# Side-chain changes in a nanobody against ferrous iron transport protein A

Target, ferrous iron transport protein A from Ruminococcus: MPSEKPVRPLHTLAYGETAVITSMYLHGAIRQRLQDLGWITGTAVRCLHTAGGGDPTAYAVRGGVVALRKCDAKMILVQ

Starting nanobody (VHH): DVQLVESGGGLVQPGGSLRLSCAASGRTSSIKSMGWFRQAPGKEREFIGAIFTRSGSIYYAVSEKGRFTISRDNSKNTLYLQMNSLRPEDTAVYYCAADSVSSLASSVLAYAYWGQGTLVTVSS

The two are predicted to dock like this:
Amino acid sequence: MPSEKPVRPLHTLAYGETAVITSMYLHGAIRQRLQDLGWITGTAVRCLHTAGGGDPTAYAVRGGVVALRKCDAKMILVQ
Amino acid sequence: DVQLVESGGGLVQPGGSLRLSCAASGRTSSIKSMGWFRQAPGKEREFIGAIFTRSGSIYYAVSEKGRFTISRDNSKNTLYLQMNSLRPEDTAVYYCAADSVSSLASSVLAYAYWGQGTLVTVSS
């Protein structure tokens, strides 16, 4: 069987790249807030751009945008 | 609890400038993000931009053309919006928002605390 796409951290997405959320290892209120905003398993996420200074990076889910710091984005897995 | 109070709104001519302030009080140490929204008559609240209170990193809405600048005075827990080259379409009630979660979201749903708003009218 061909293998599925590799799972990787969200912060590794290139500008314009789209992937699907598989899991989150975030804890506490930020996890809950993202899930309330539709950041759940199976949802597409697109990397939009990075703010000046290289952090945070903006991501789009369902038409909403969230800018996340790398320390948080690396805890979200996509494929 | 956190209270936010906007000030600095008023009547300004097209091409003019205005600086809005948002003073935060109460449990301000819990605030991780602050931002500005606006609501023009008959429209939904529109995201302008937001700032991480700790690092000072800022995210502006893609539609922003560089006329607006967000800044914050940590010592006074005050958020600012500098607006330049104002146009009649900038007429709106401007709202300050804040939240205890360290993310800068464009959705109104991401912010727990809101000010009452300050009216900006741009008219010739």

The site combined a target strand running through V65, V66 and A67, a helical face bearing A29, I30 and R33, and the loop residues P56 and R69. In the binder's CDR3, L104 and S106 made backbone hydrogen bonds to the strand, V101 lay against the helix, and D99 and A110 engaged target R33. From CDR2, F52 rested on target P56 and R69, and Y59 on the strand surface.

Both chains are numbered sequentially, without an antibody numbering scheme. All structures and binding outcomes were computed, and none was tested experimentally.

## Round 1: S57→M/A110→D

Binder S57 grazed target D55 and P56, while the backbone of binder A110 hydrogen-bonded to target R33. Changing both was predicted to make the binder stick far less tightly. The variant had no reliable pose, and neither change could be blamed alone. The start remained the working design.

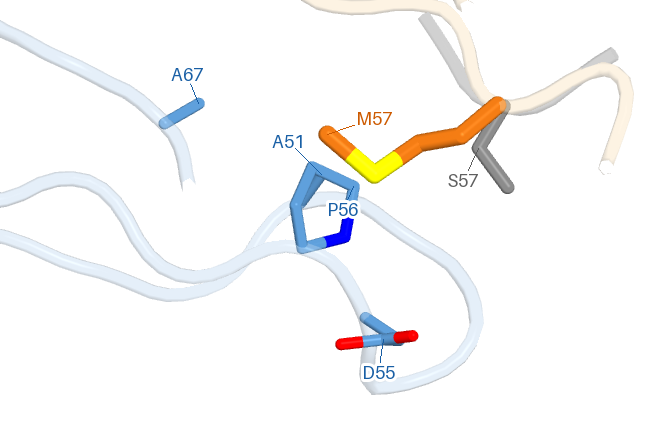
S57→M overlaid on the earlier pose, with the old side chain gray, the new one orange, and target A51, D55, P56 and A67 blue. These views use one predicted model apiece and draw its polar contacts as dashes; the description keeps to bonds found in a majority of the models.

## Round 2: F52→I

The ring of binder F52 lay against target P56 and R69. Isoleucine rendered the binder far less potent in predicted binding and was dropped. The model could not place the variant with confidence. A flat ring suits both proline and arginine, and a shorter, branched side chain probably could not replace that surface.

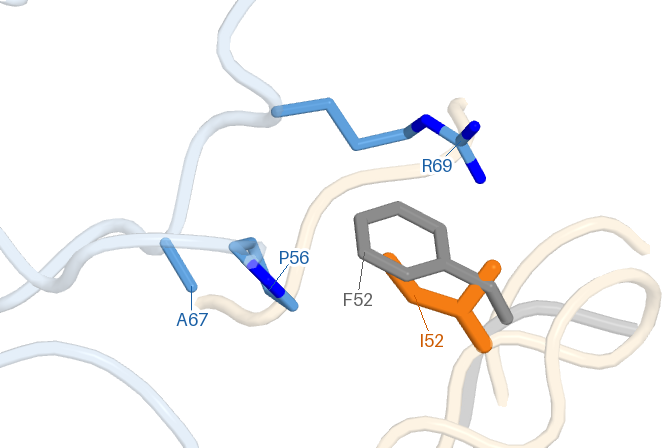
F52→I beside target P56, A67 and R69.

## Round 3: V101→L

Binder V101 sat against A29, I30 and R33 on the target helix. Modelled engagement waned with leucine, so valine stayed. No dependable pose emerged, but since both residues are hydrophobic, leucine's longer reach or different branching was the likely problem.

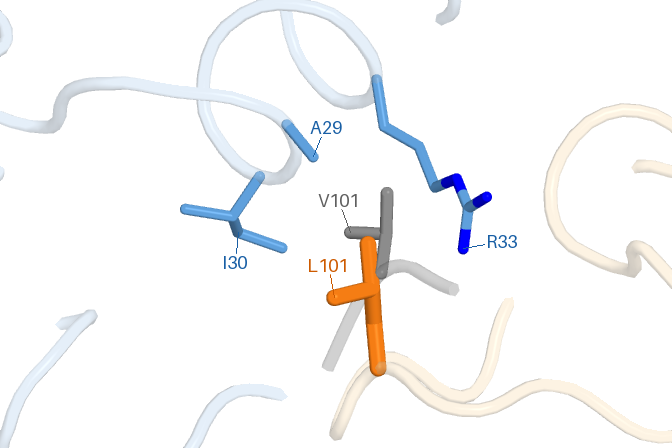
V101→L beside target A29, I30 and R33.

## Round 4: L104→H

Binder L104 paired its backbone with that of target A67. With histidine, the binder was expected to hold far less tightly, and the change was discarded. Its placement was uncertain. Histidine offers the same backbone groups, which suggested that its polar ring was poorly tolerated beside the strand.

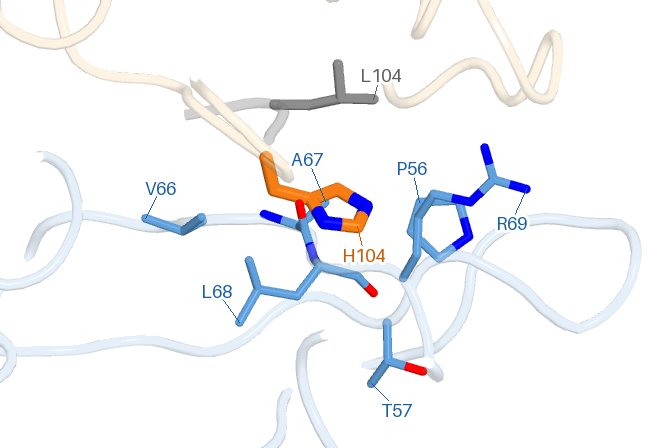
L104→H overlaid on the earlier pose, near target P56, V66, A67 and R69.

## Round 5: F52→R

Arginine replaced binder F52, the partner of target P56 and R69. This left the binder much weaker in the predictions, and phenylalanine was retained. There was no trustworthy pose to inspect. Losing the ring and bringing a positive charge toward target R69 could both have contributed.

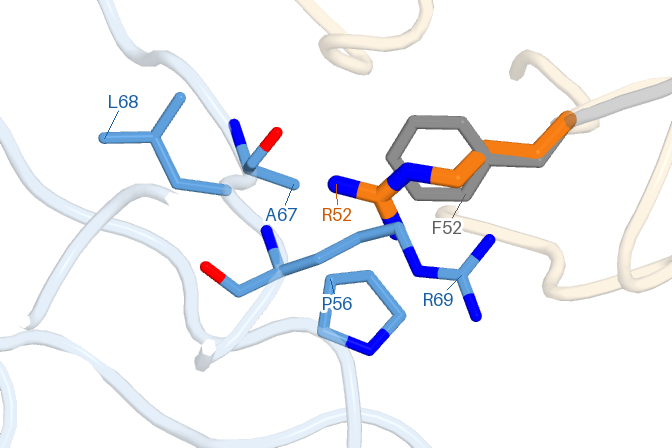
F52→R overlaid on the earlier pose, near target P56, A67, L68 and R69.

## Round 6: A110→G

Binder A110 held target R33 through a backbone hydrogen bond. Predicted engagement intensified greatly with glycine, and this variant became the working design.

G110 kept the same bond, while binder Y59 lost its contact with target H49, so the contacts did not explain the gain. Glycine can adopt backbone angles that are costly for alanine and may have eased the loop's fit around target R33.

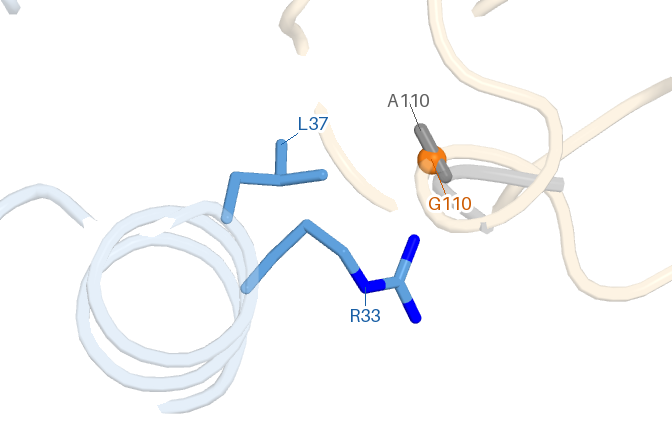
A110→G beside target R33 and L37.

## Round 7: S57→R/A105→F

Binder S57 lightly touched target D55 and P56, and binder A105 brushed target L37, V65 and V66. Put simply, the pair made the binder stick far less tightly in the model, and neither change was kept. No pose was convincing. Either larger side chain could have crowded the interface, but this round could not separate them.

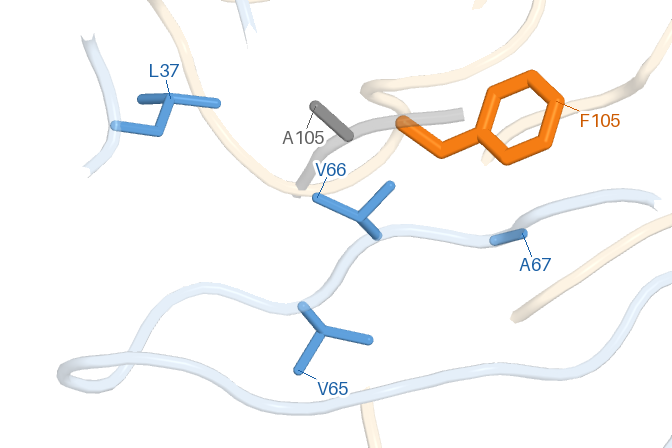
A105→F beside target L37, V65, V66 and A67.

## Round 8: I58→T/S102→A

Binder I58 had marginal contact with target A51, as did binder S102 with target I30, R69 and D72. Together the changes rendered the binder more potent in predicted binding, and both joined G110 in the working design.

T58 made no persistent target contact, whereas A102 settled against target R69. A methyl group may have suited the aliphatic part of that arginine, although neither change was tried alone and the credit could not be assigned.

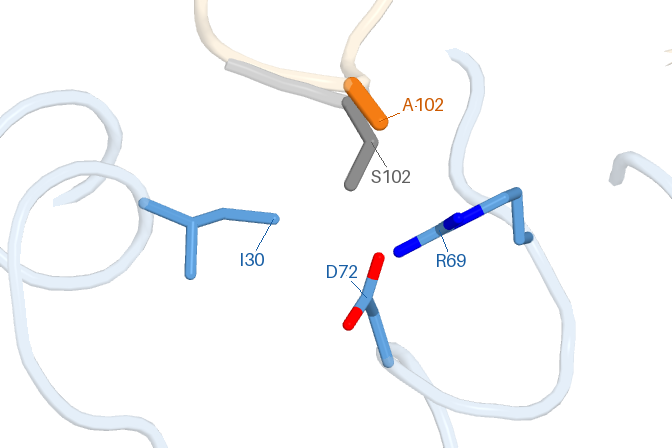
S102→A beside target I30, R69 and D72.

## Round 9: Y59→Q

Binder Y59 covered target A58, V65 and A67, with a contact to H49 that came and went between models. Computed engagement fell sharply with glutamine, so tyrosine stayed. The variant found no clear pose. A flexible polar amide was probably a poor substitute for a broad ring over these small hydrophobic residues.

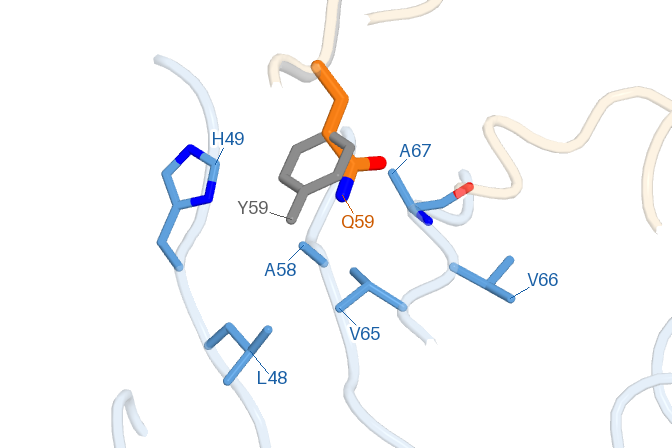
Y59→Q overlaid on the earlier pose, near target H49, A58, V65 and A67.

## Round 10: F52→Y

This change added a hydroxyl to binder F52 where it met target P56 and R69. The binder was predicted to stick far less tightly, and the working design stood. The complex could not be modelled with confidence, but the result implied that an aromatic ring alone was not enough here.

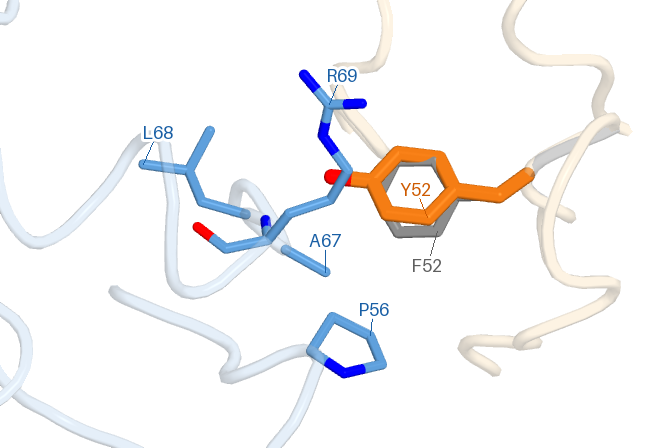
F52→Y overlaid on the earlier pose, near target P56, A67, L68 and R69.

## Round 11: S57→R

In the working design, binder S57 now rested against target P56. Arginine greatly reduced predicted binding and was set aside. Although it gave no reliable pose, it showed that this half of round 7 was damaging by itself. Its bulk probably outweighed any attraction to nearby target D55.

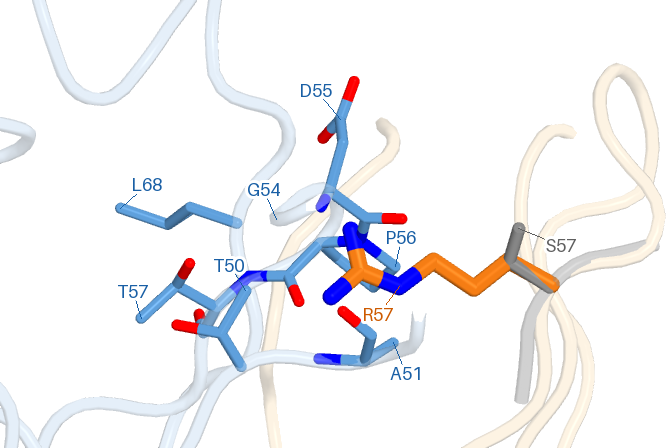
S57→R overlaid on the earlier pose, near target A51, G54, D55 and P56.

## Round 12: S106→Y

Binder S106 lay against target V65 and hydrogen-bonded to its backbone through both main chain and side chain. Modelled engagement waned steeply with tyrosine, and serine was kept. The new pose was unresolved. Tyrosine carries its hydroxyl much farther out, so it probably lost the short side-chain bond and crowded the paired backbones.

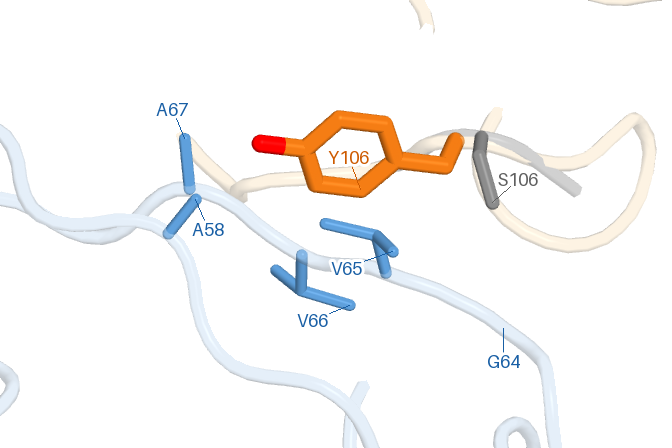
S106→Y overlaid on the earlier pose, near target A58, G64, V65 and V66.

## Round 13: S103→I

Binder S103 only skimmed target R33, V66, A67 and L68. Isoleucine was predicted to make the binder stick more tightly and entered the working design.

I103 nestled against target I30, R33, V66 and L68, while binder A102 gave up its packing against target R69. The branched side chain appeared to fill a largely hydrophobic space between helix and strand that serine had left open.

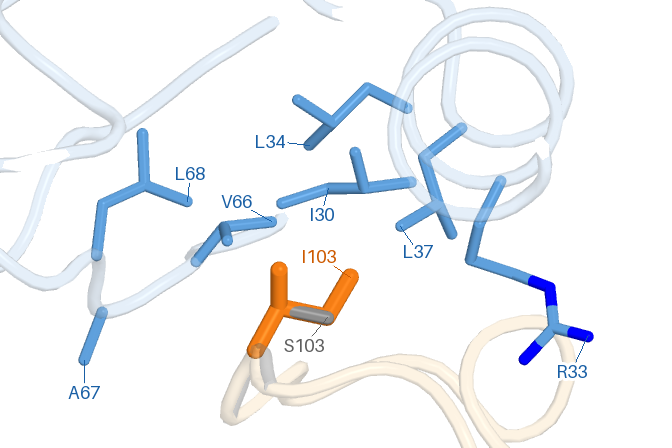
S103→I among target I30, R33, L34, V66 and L68.

## Round 14: F52→Y

Tyrosine was tried again, now alongside I103, with binder F52 still resting on target P56 and R69. It rendered the binder far less potent in computed binding and was not adopted.

This time there was a pose to read. Y52 kept the packing and added hydrogen bonds to the backbone of target A67 and R69, so the contacts did not account for the loss. Burying the hydroxyl may have cost more than those bonds returned.

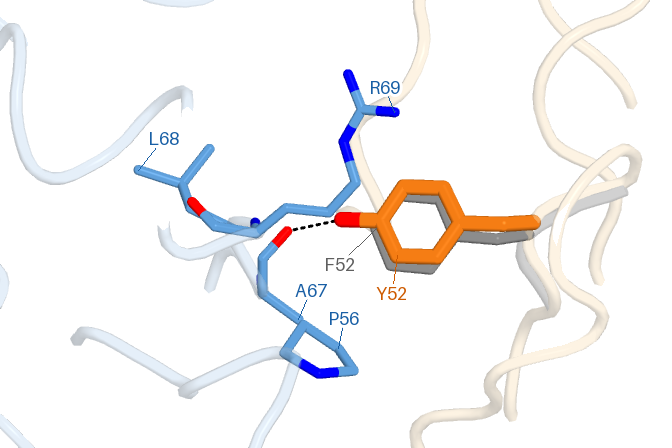
F52→Y beside target P56, A67, L68 and R69.

## Round 15: D99→W

Binder D99 formed a salt bridge with target R33. Predicted engagement by the tryptophan variant dropped heavily, so aspartate remained. No secure pose was obtained. The change removed the arginine's charge partner and introduced a large ring, either of which could have disrupted the site.

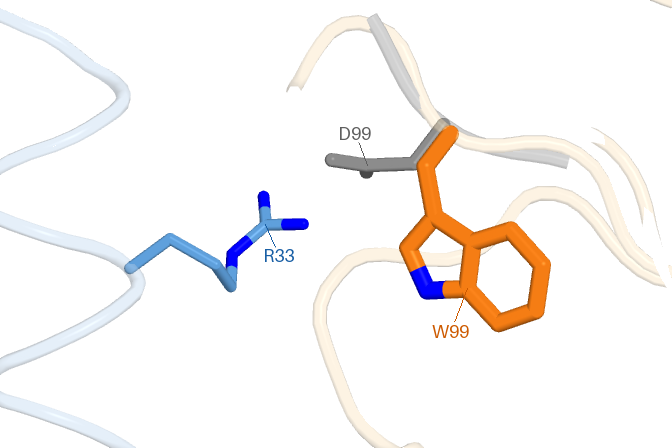
D99→W overlaid on the earlier pose, near target R33.

## Round 16: A105→F

Binder A105 made only glancing contact with target L37, V65 and V66. Phenylalanine alone made the modelled binder stick far less tightly, and alanine stayed.

F105 pressed against target R33, L37 and V66, so more contact did not mean a better design. Sitting between binder L104 and S106, the ring may have strained their pairing with the target strand. Both halves of round 7 had now fared badly when tried separately.

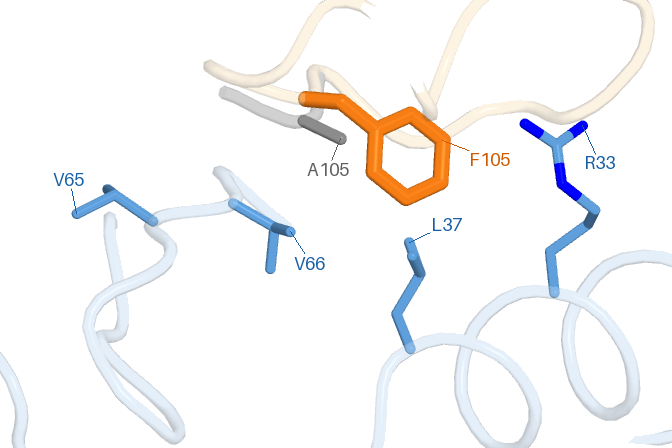
A105→F beside target R33, L37, V65 and V66.

## Round 17: I103→T

Binder I103 contacted target I30, R33, V66 and L68. Threonine left predicted binding about the same, and the working design kept isoleucine.

T103 retained the packing against target I30 and V66 only. Threonine and isoleucine both branch at the beta carbon, unlike serine, which suggested that nonpolar bulk near the backbone mattered more than full reach.

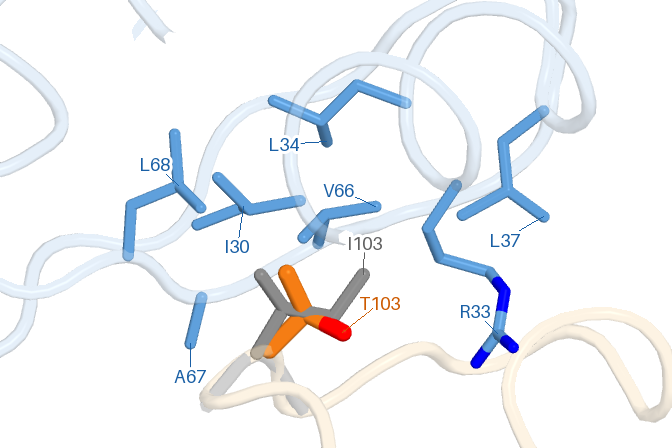
I103→T among target I30, R33, L34, V66 and L68.

## Round 18: S107→T/A112→R

Binder S107 grazed target L37, and binder A112 had no lasting target contact. Computed engagement persisted essentially unchanged, and the pair was not carried forward.

T107 brushed target L37 and G64, while R112 put a positive charge near target R33. Both positions may have been tolerant, or opposing effects may have cancelled.

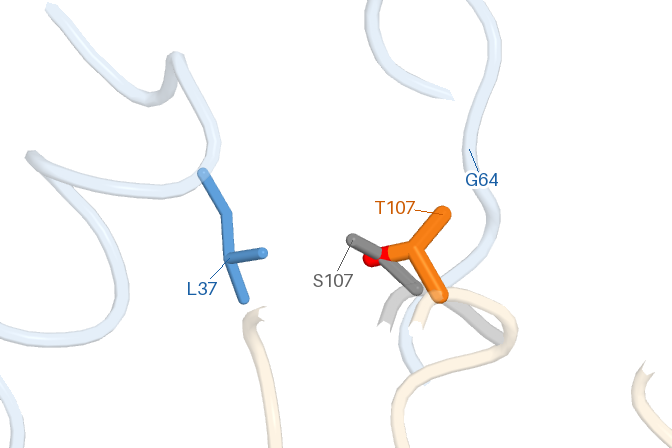
S107→T beside target L37 and G64.

## Round 19: I103→E

Glutamate replaced binder I103 amid target I30, R33, V66 and L68. The binder was predicted to stick far less tightly, so isoleucine remained. The variant could not be placed reliably. Even with target R33 close by, burying a carboxylate among hydrophobic side chains was probably too costly, whereas neutral threonine had been tolerated.

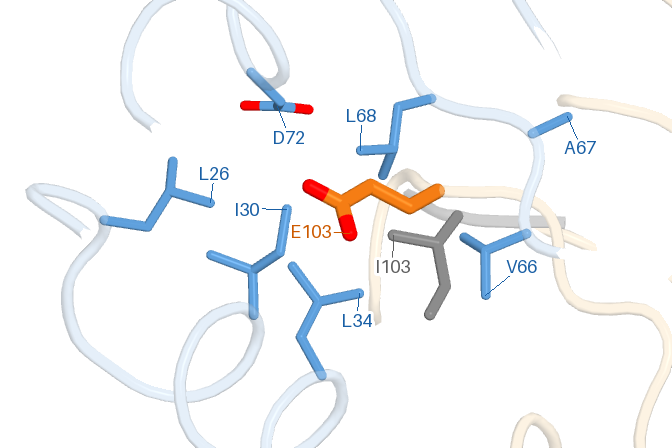
I103→E overlaid on the earlier pose, near target I30, L34, V66, L68 and D72.

## The final design: I58→T/S102→A/S103→I/A110→G

The best design overall was the one formed in round 13. It ranked far above the start in predicted binding, and its interface was modelled with confidence.

Final sequence: DVQLVESGGGLVQPGGSLRLSCAASGRTSSIKSMGWFRQAPGKEREFIGAIFTRSGSTYYAVSEKGRFTISRDNSKNTLYLQMNSLRPEDTAVYYCAADSVAILASSVLGYAYWGQGTLVTVSS

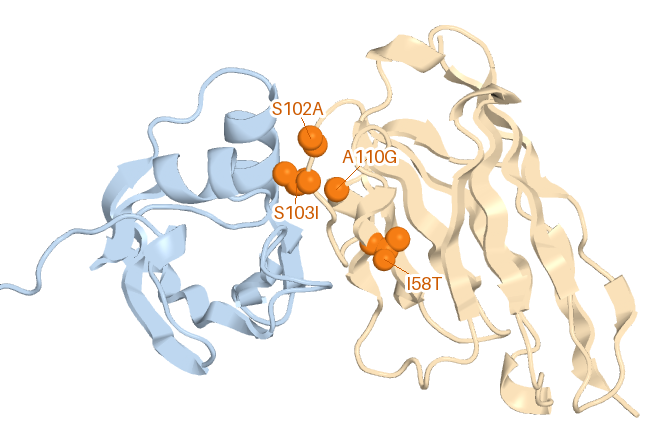
The final complex, with the target pale blue, the binder pale orange, and side chains that differ from the start as orange spheres.

## What this target wants from a binder

The predictions favored a CDR3 that paired its backbone with target V65 and A67 through binder S106 and L104, with a small A105 between them. At binder position 103 they favored a neutral, beta-branched side chain against target I30 and V66, and at 101 valine over leucine against the helix. Target R33 was best served by a salt bridge from binder D99 and a backbone bond from glycine at 110.

In CDR2, they favored F52 on target P56 and R69, a small S57 beside that proline, and the Y59 ring over target A58, V65 and A67. Binder T58 and the CDR3 residue A102 were supported only as a pair.

The models argued against bulky side chains at binder positions 57, 99, 105 and 106, a negative charge at 103, and the polar replacements tried at 59 and 104. At 52, even an added hydroxyl that made new hydrogen bonds was disfavored.